Biochemist: The target is an integrase from Gammaproteobacteria, possibly a single domain of it.

Target sequence: MKPLLLEIHRITNGYARKGGKDNRAQQQRRMLAFGEFCIAQGAHSLGQVGGKHVIRYYRSEPMAELSDRTREAHYYALKQLWKLAEKQGCPPKPFTAERRQLPKQNR

Starting nanobody, numbered sequentially like the target: QVQLQESGGGLVQAGGSLRLSCAASGRTSSIYAMGWFRQAPGKEREFVAAISFLYGATKYVDSVKGRFTISRDNSKNTVYLEMNSLKPEDTAVYYCGAGRVLWEQLPDPEKYQYWGQGTQVTVSS

Computed backbone of the complex, before any changes:
């Protein structure tokens, strides 16, 4: 298994088990999908991952074919990943017309 | 350990429909994807369709696009293959595979760790 995926498993396994099997386990799967994408972008650790990776992720082939609702679910999974990895701030939001009605993120 | 159980195979006339099911049991937290492969006599095992549990996205071999649909039951570790407009060329043993399979690996049977016993699909003219 690639080092980035192992790192994601290590920091998220406890979280994925606490909140009921399907909800948090699904978020962990989305974090791992992002990890797979970041490996293809040349990242070896979460320390090499930032907002530019997130923007490119939303535009990637499997993500672009998903519904806006499903892309939003990936965004909330990445927010949780940022917290668990102790990264500063929040990941970028995906752009949709429906997103204009949501509260603005902190700067 | 993961165990996979296929069901839903059978004999059907050309143009007909079948629905295959694959139920996963055991330590299913290790599954990133599930997929369907098929093998006709004297041929190599062929990729049919897969669903990534990571992305929530699907991939199909070109010959089944528009006719077959893979889906997952969100409340169960069960994957379905809806097969419509069946042709005699679809006749094969269909196998369900699962494992820590990444998006680019979905068509590669060597990346799947767990397999079912197979279910026969026969399409008559």
């Amino acid at each position: 298994m690639k080092p980035l995926l192992l790192e994601i498993h290590r920091i998220t396994n406890g979280y994925a088990r606490k909140g009921g099997k399907d909800n948090r386990a699904q978020q962990q799967r989305r974090m791992l999908a992002f990890g797979e994408f970041c490996i293809a972008q040349g990242a070896h650790s979460l320390g090499q991952v930032g907002g530019k990776h997130v923007i490119r992720y939303y535009r990637s082939e499997p993500m672009a074919e998903l519904s806006d609702r499903t892309r939003e679910a990936h965004y909330y999974a990445l927010k949780q990943l940022w917290k668990l990895a102790e990264k500063q701030g929040c990941p970028p939001k995906p752009f949709t017309a429906e997103r204009r009605q949501l509260p603005k993120q902190n700067r | 350990q993961v165990q996979l159980q296929e069901s839903g195979g059978g004999l059907v006339q050309a143009g007909g429909s079948l629905r295959l099911s694959c139920a996963a049991s055991g330590r299913t937290s290790s599954i990133y994807a599930m997929g369907w492969f098929r093998q006709a006599p004297g041929k190599e095992r062929e990729f049919v369709a897969a669903i990534s549990f990571l992305y929530g996205a699907t991939k199909y071999v070109d010959s089944v696009k528009g006719r077959f649909t893979i889906s997952r039951d969100n409340s169960k570790n069960t994957v379905y293959l809806e097969m419509n407009s069946l042709k005699p060329e679809d006749t094969a043993v269909y196998y369900c595979g699962a494992g820590r399979v990444l998006w680019e690996q979905l068509p590669d049977p060597e990346k799947y760790q767990y397999w079912g016993q197979g279910t026969q699909v026969t399409v008559s003219s």

Structural biologist: The structures are models and every effect on binding is an estimate from them, untested by experiment.

Biochemist: The first round changes the binder's Y to I at position 32 in CDR1, L to I at 54 in CDR2, and L to T at 102 in CDR3. Y32 hydrogen-bonds to target H9 and rests on target L32, L54 lies against target R29, L32 and A33, and L102 meets target L5 and E36. Do these mutations make a weaker predicted binder?

Structural biologist: Yes, much weaker, with no reliable pose. All three new side chains branch near the backbone and may fit poorly, but their effects can't be separated.

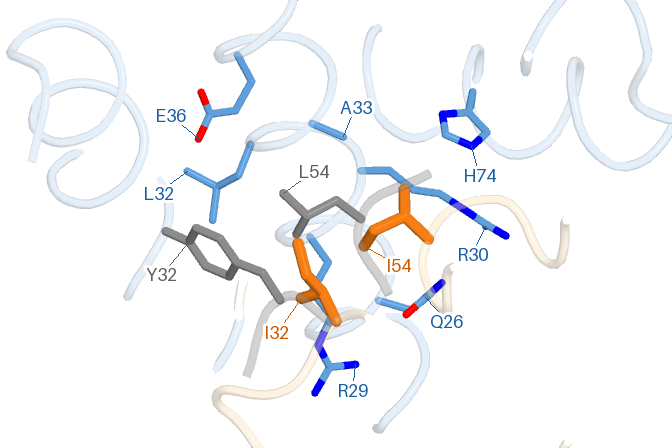
L54I and Y32I near target R29, L32 and A33, with old side chains gray, new ones orange and target residues blue. The close-ups each come from a single predicted structure, whose polar contacts are dashed; the discussion ignores those that don't recur across predictions.

Biochemist: Assume R to K at position 100, where the CDR3 arginine leans on target M1. Is binding predicted to drop?

Structural biologist: No, it's predicted to stay level. Lysine keeps the charge and only grazes M1, so that contact probably matters little. The starting design remains the baseline.

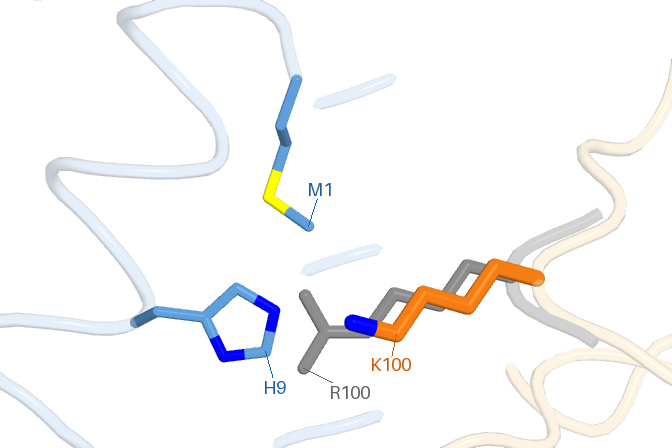
R100K with target M1 and H9.

Biochemist: In CDR2, take F to L at position 53, Y to R at 55 and A to M at 57. F53 brushes target R29, and A57 brushes target P62 and L66. Y55 sits among target A33, Y57, P62 and M63, hydrogen-bonding to the A33 backbone and, through its own backbone, to H74. Would this variant improve predicted binding?

Structural biologist: No, it's a large setback, and the model can't place the binder reliably. Putting a charge into that mostly nonpolar pocket is a plausible cause, though not isolated here.

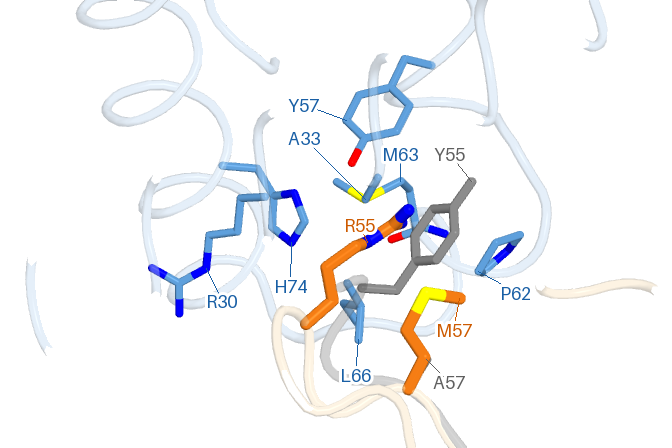
Y55R and A57M laid onto the earlier design's pose, near target Y57, P62, M63 and L66.

Biochemist: W103 in CDR3 rests on target P62, hydrogen-bonds to E61 and makes a backbone hydrogen bond to E36. Can I order W to Y at position 103 without expecting to lose binding?

Structural biologist: No, predicted binding drops. Tyrosine keeps the E36 and P62 contacts but loses the E61 bond, which probably depends on the indole's shape and NH group.

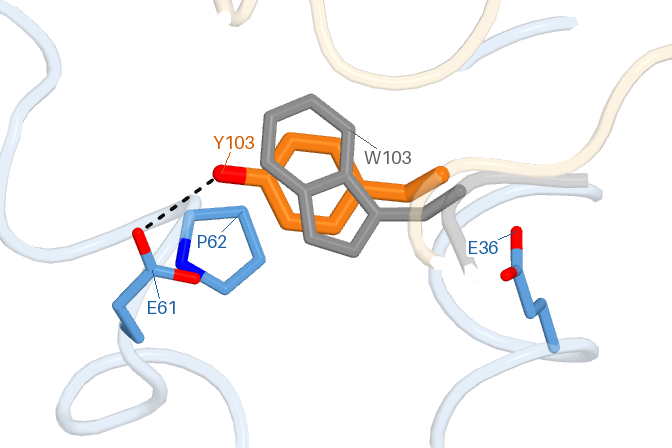
W103Y with target E36, E61 and P62.

Biochemist: L to F at position 54, where leucine meets target R29, L32 and A33: keep or toss, on predicted binding?

Structural biologist: Toss; it worsens sharply, leaving no trustworthy pose. The ring is probably too bulky to lie so close to that target helix.

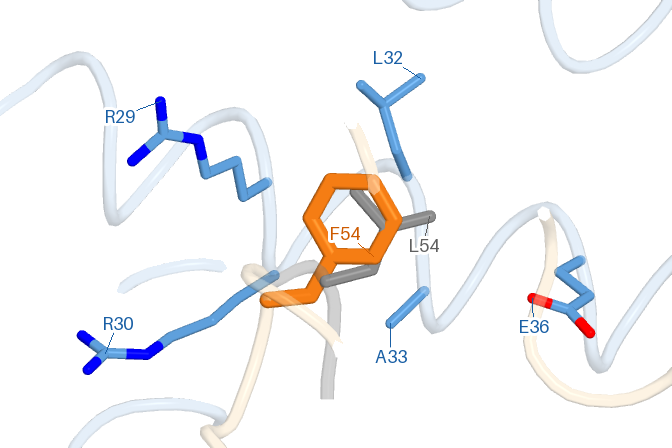
L54F laid onto the earlier design's pose, beside target R29, L32 and A33.

Biochemist: Binder A57 only skims target P62 and L66. Classify the predicted effect on binding of A to G at position 57.

Structural biologist: Greatly decreased, with no dependable pose. Such light contacts don't explain that. A second glycine beside binder G56 may make CDR2 too flexible.

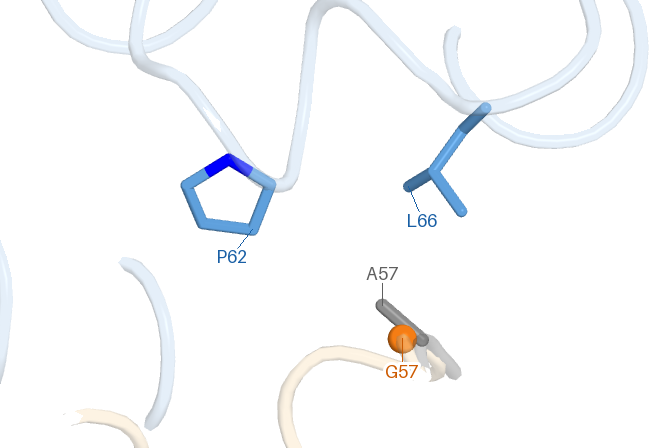
A57G laid onto the earlier design's pose, near target P62 and L66.

Biochemist: Now I to V at position 31, L to F at 54 and Y to V at 55. I31 has no lasting target contact, L54 lies on the helix carrying target A33, and Y55 fills the pocket by target P62. Is the predicted binder weaker?

Structural biologist: Yes, far weaker, and its placement is uncertain. The phenylalanine does that alone, so we learn little about either valine.

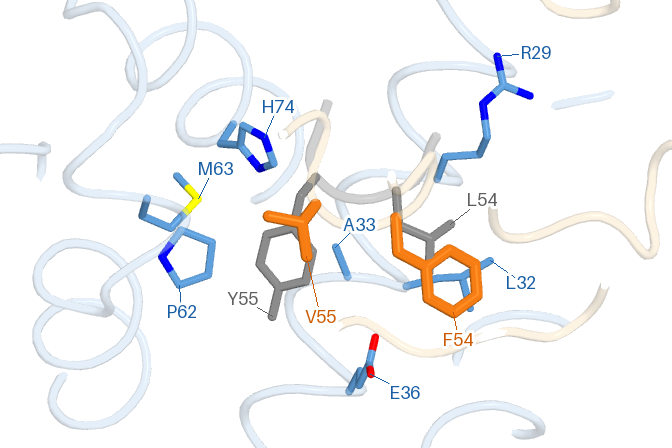
Y55V and L54F near target R29, A33, P62 and M63.

Biochemist: Assume F to Y at position 53, G to E at 56 and L to F at 102. F53 grazes target R29, G56 grazes target L66, and L102 contacts target L5 and E36. Is binding predicted to drop?

Structural biologist: No, it's predicted to rise, and this becomes the baseline. Y53 makes a backbone hydrogen bond to target Q26, E56 forms a salt bridge with target R30, and F102 additionally reaches target L32. The binder's framework R72 also stops crowding the like-charged R29, while L54 loses L32 and R100 loses M1. Charge pairing and wider nonpolar coverage could both help, but no single mutation can take the credit.

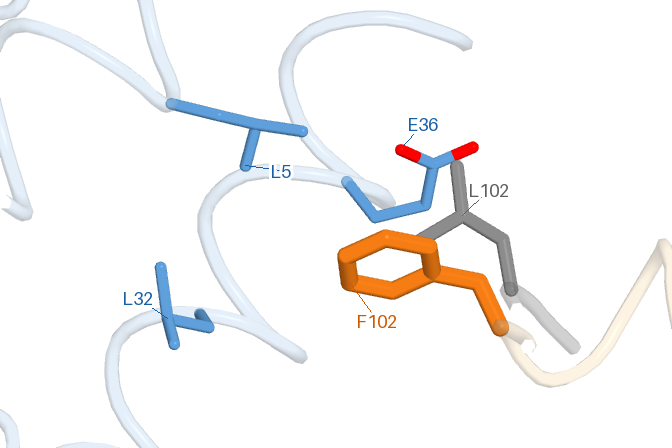
L102F with target L5, L32 and E36.

Biochemist: Next come L to S at position 54, Y to F at 55 and F to V at 102. L54 now touches target R29 and A33, Y55 occupies its pocket, and F102 covers target L5, L32 and E36. Would replacing the baseline with this improve predicted binding?

Structural biologist: No, it's a lateral change, so the baseline stays. S54 makes a backbone hydrogen bond to target H74, F55 keeps the pocket contacts and adds L66, and V102 retains only E36. The ring at 55 seems to matter more than its hydroxyl, though gains and losses may cancel.

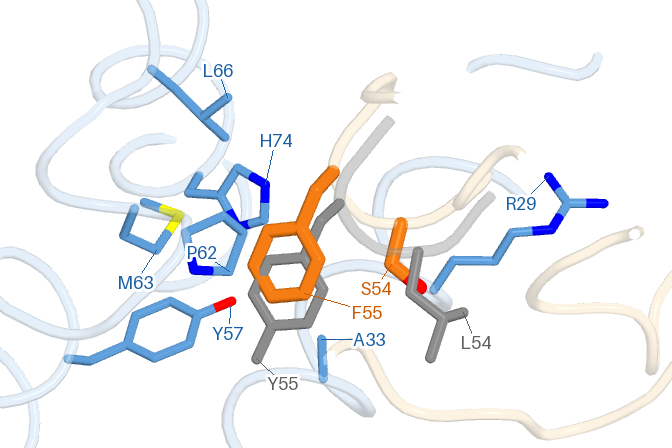
Y55F and L54S near target A33, Y57, P62 and H74.

Biochemist: Binder S30 in CDR1 has no consistent target contact. Can I order S to D at position 30 without expecting weaker binding?

Structural biologist: Yes, predicted binding improves, and we carry it forward. Aspartate has no consistent contact either, although binder Y32 now rests on target L32. The contacts don't really explain the gain; negative charge might suit the arginine-rich target helix from a distance.

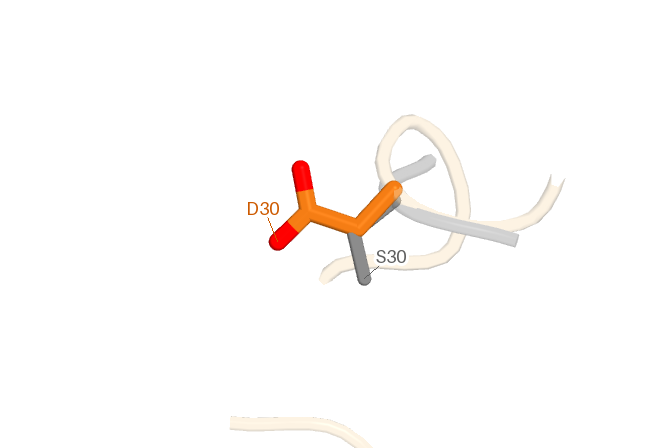
S30D, with no target residue close enough to be drawn.

Biochemist: L to P at position 54, where leucine still contacts target R29 and A33: keep or toss?

Structural biologist: Keep; predicted binding improves, giving a new baseline. Proline nestles against target R29, R30 and A33, with backbone hydrogen bonds to R30 and H74. Binder I31, Y32 and Y53 all gain contact with R29, although Y32 loses its bond to target H9. The compact ring probably holds CDR2 in a shape that fits the helix closely.

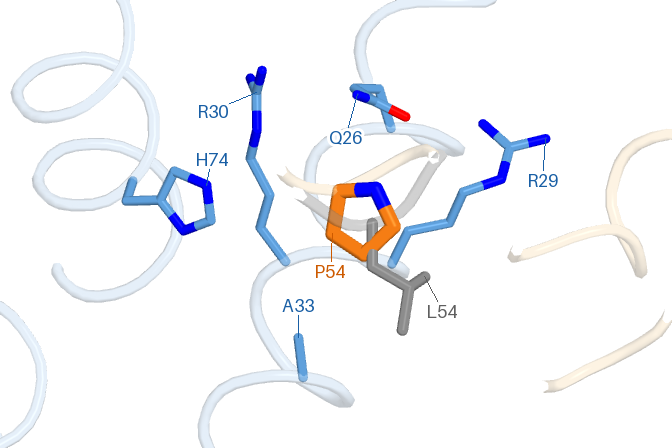
L54P with target R29, R30, A33 and H74.

Biochemist: Classify the predicted effect of P to Q at position 54, replacing that proline against target R29, R30 and A33.

Structural biologist: Decreased. Glutamine still touches R29 and A33 and hydrogen-bonds to the R29 backbone, but loses R30. Binder Y32 regains target H9, while Y53 leaves R29 and Y55 loses a hydrogen bond to target Y57. A longer, flexible residue probably seats the loop less well.

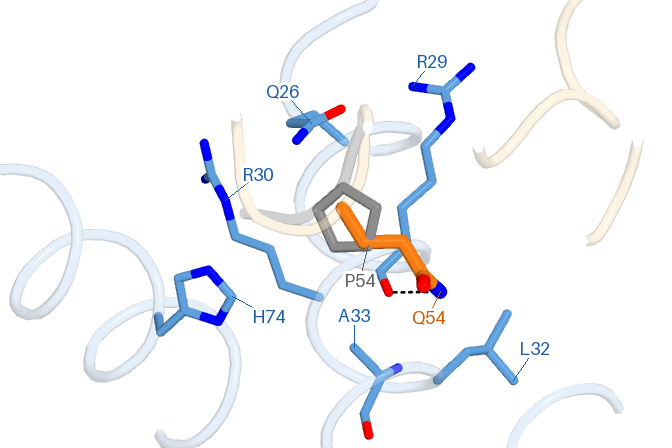
P54Q with target R29, R30, A33 and H74.

Biochemist: Binder R100 now only skims target M1 and H9. Does R to I at position 100 weaken predicted binding?

Structural biologist: No, it's essentially unchanged, and the baseline stands. Isoleucine just brushes M1, so this peripheral position seems not to need a charge.

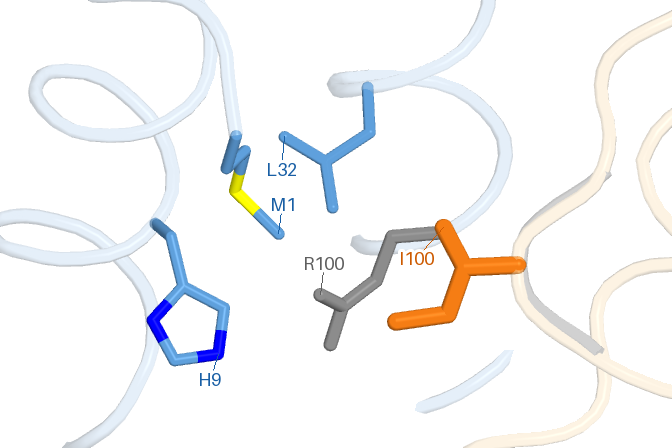
R100I near target M1, H9 and L32.

Biochemist: Assume S to G at position 29, Y to V at 55 and F to Y at 102. Binder S29 grazes target R29. Y55 hydrogen-bonds to target Y57 within the pocket of P62, M63, L66 and H74, and F102 covers target L5, L32, A33 and E36. Is binding predicted to drop?

Structural biologist: Yes, steeply, and no convincing pose emerges. Valine probably underfills the pocket, but the glycine or the new hydroxyl at 102 could also contribute.

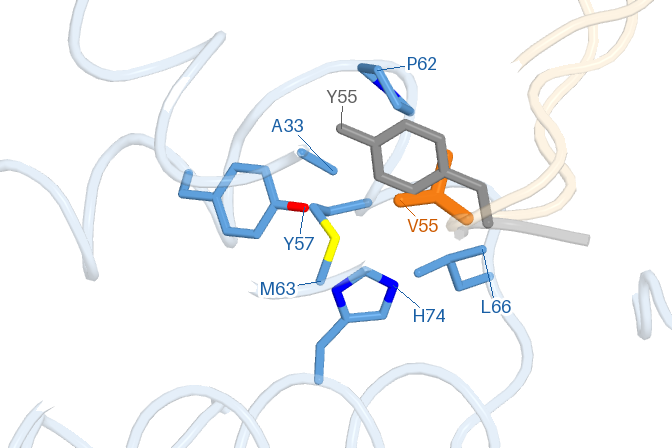
Y55V with target Y57, P62, M63, L66 and H74.

Biochemist: Binder Y32 lies against target R29 and L32. Would Y to F at position 32 improve on the baseline's predicted binding?

Structural biologist: No, it's a sideways move, so tyrosine stays. Phenylalanine keeps both contacts, suggesting the hydroxyl is dispensable here, though binder Q105 loses its hydrogen bond to target E36.

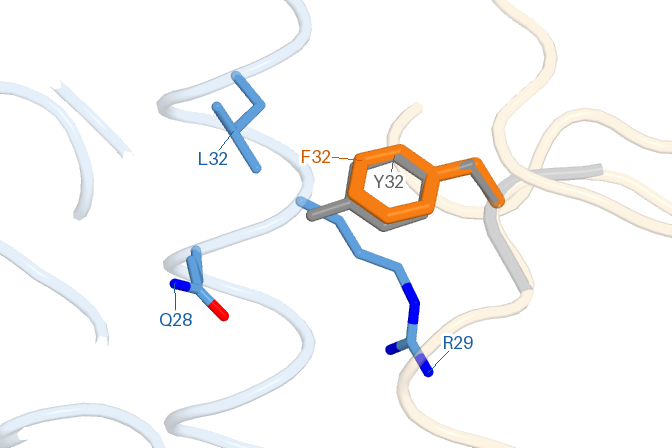
Y32F with target Q28, R29 and L32.

Biochemist: Can I order Y to S at position 32, replacing that same ring on target R29 and L32, without a predicted loss?

Structural biologist: No, binding likely drops. Serine touches R29 but not L32, binder W103 loses contact with target E61, and the Q105 bond goes again. Since phenylalanine is tolerated, the missing ring is the likely cause.

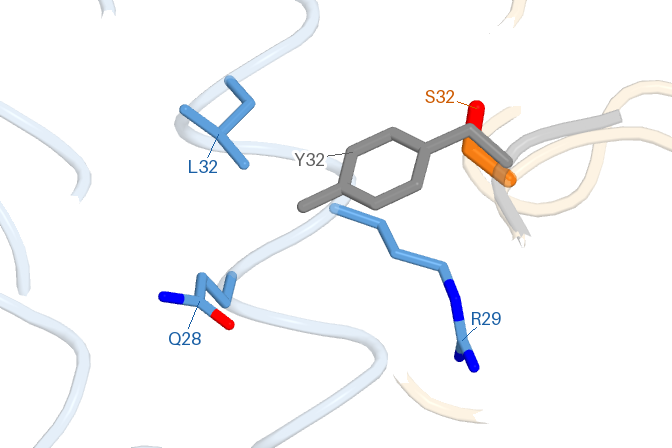
Y32S with target Q28, R29 and L32.

Biochemist: Y to R at position 55, where tyrosine contacts target Y57, P62, M63, L66 and H74: keep or toss?

Structural biologist: Toss; predicted binding is far worse. Arginine touches target A33 and P62 and hydrogen-bonds to the E61 backbone, abandoning most of the pocket. The pose shifts, and binder I31, Y53 and P54 lose contacts with target R29 or R30. A charged chain apparently can't replace the aromatic anchor.

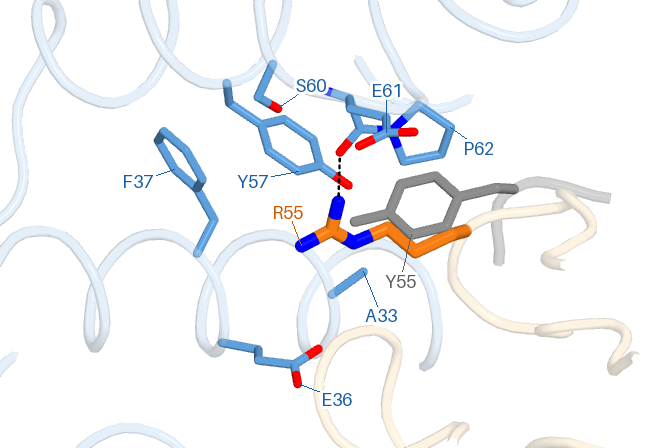
Y55R near target A33, Y57, E61 and P62.

Biochemist: Which design is best overall, and what does this target want?

Structural biologist: The best carries S to D at position 30, F to Y at 53, L to P at 54, G to E at 56 and L to F at 102. It has a confidently modelled interface and is predicted to bind far better than the start.

Its sequence: QVQLQESGGGLVQAGGSLRLSCAASGRTSDIYAMGWFRQAPGKEREFVAAISYPYEATKYVDSVKGRFTISRDNSKNTVYLEMNSLKPEDTAVYYCGAGRVFWEQLPDPEKYQYWGQGTQVTVSS

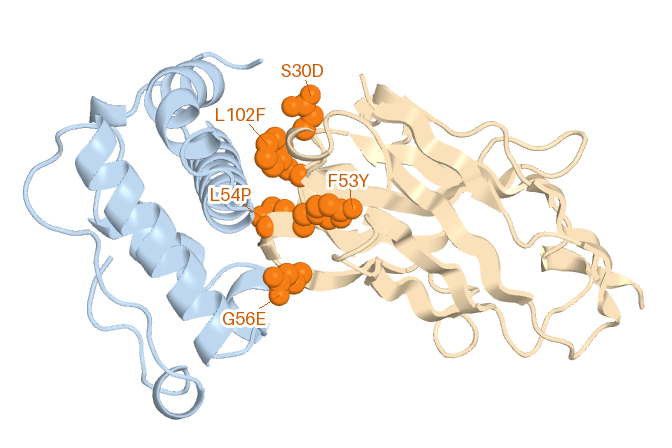
The whole final complex, with the target pale blue, the binder pale orange and side chains that differ from the start as orange spheres.

Structural biologist: The predictions favor an aromatic ring at binder position 55, in the pocket of target Y57, P62, M63, L66 and H74. Along the neighboring target helix, they favor proline at binder position 54 and a ring at 32 over target R29 and L32. Tryptophan is preferred at 103, against target E61 and P62.

Binder Y53, E56 and F102 are supported as a group, with E56 pairing with target R30. Aspartate at binder position 30 helps without a steady contact, and 100 is permissive. The predictions argue against arginine and probably valine at 55, phenylalanine or glutamine at 54, glycine at 57, serine at 32 and tyrosine at 103.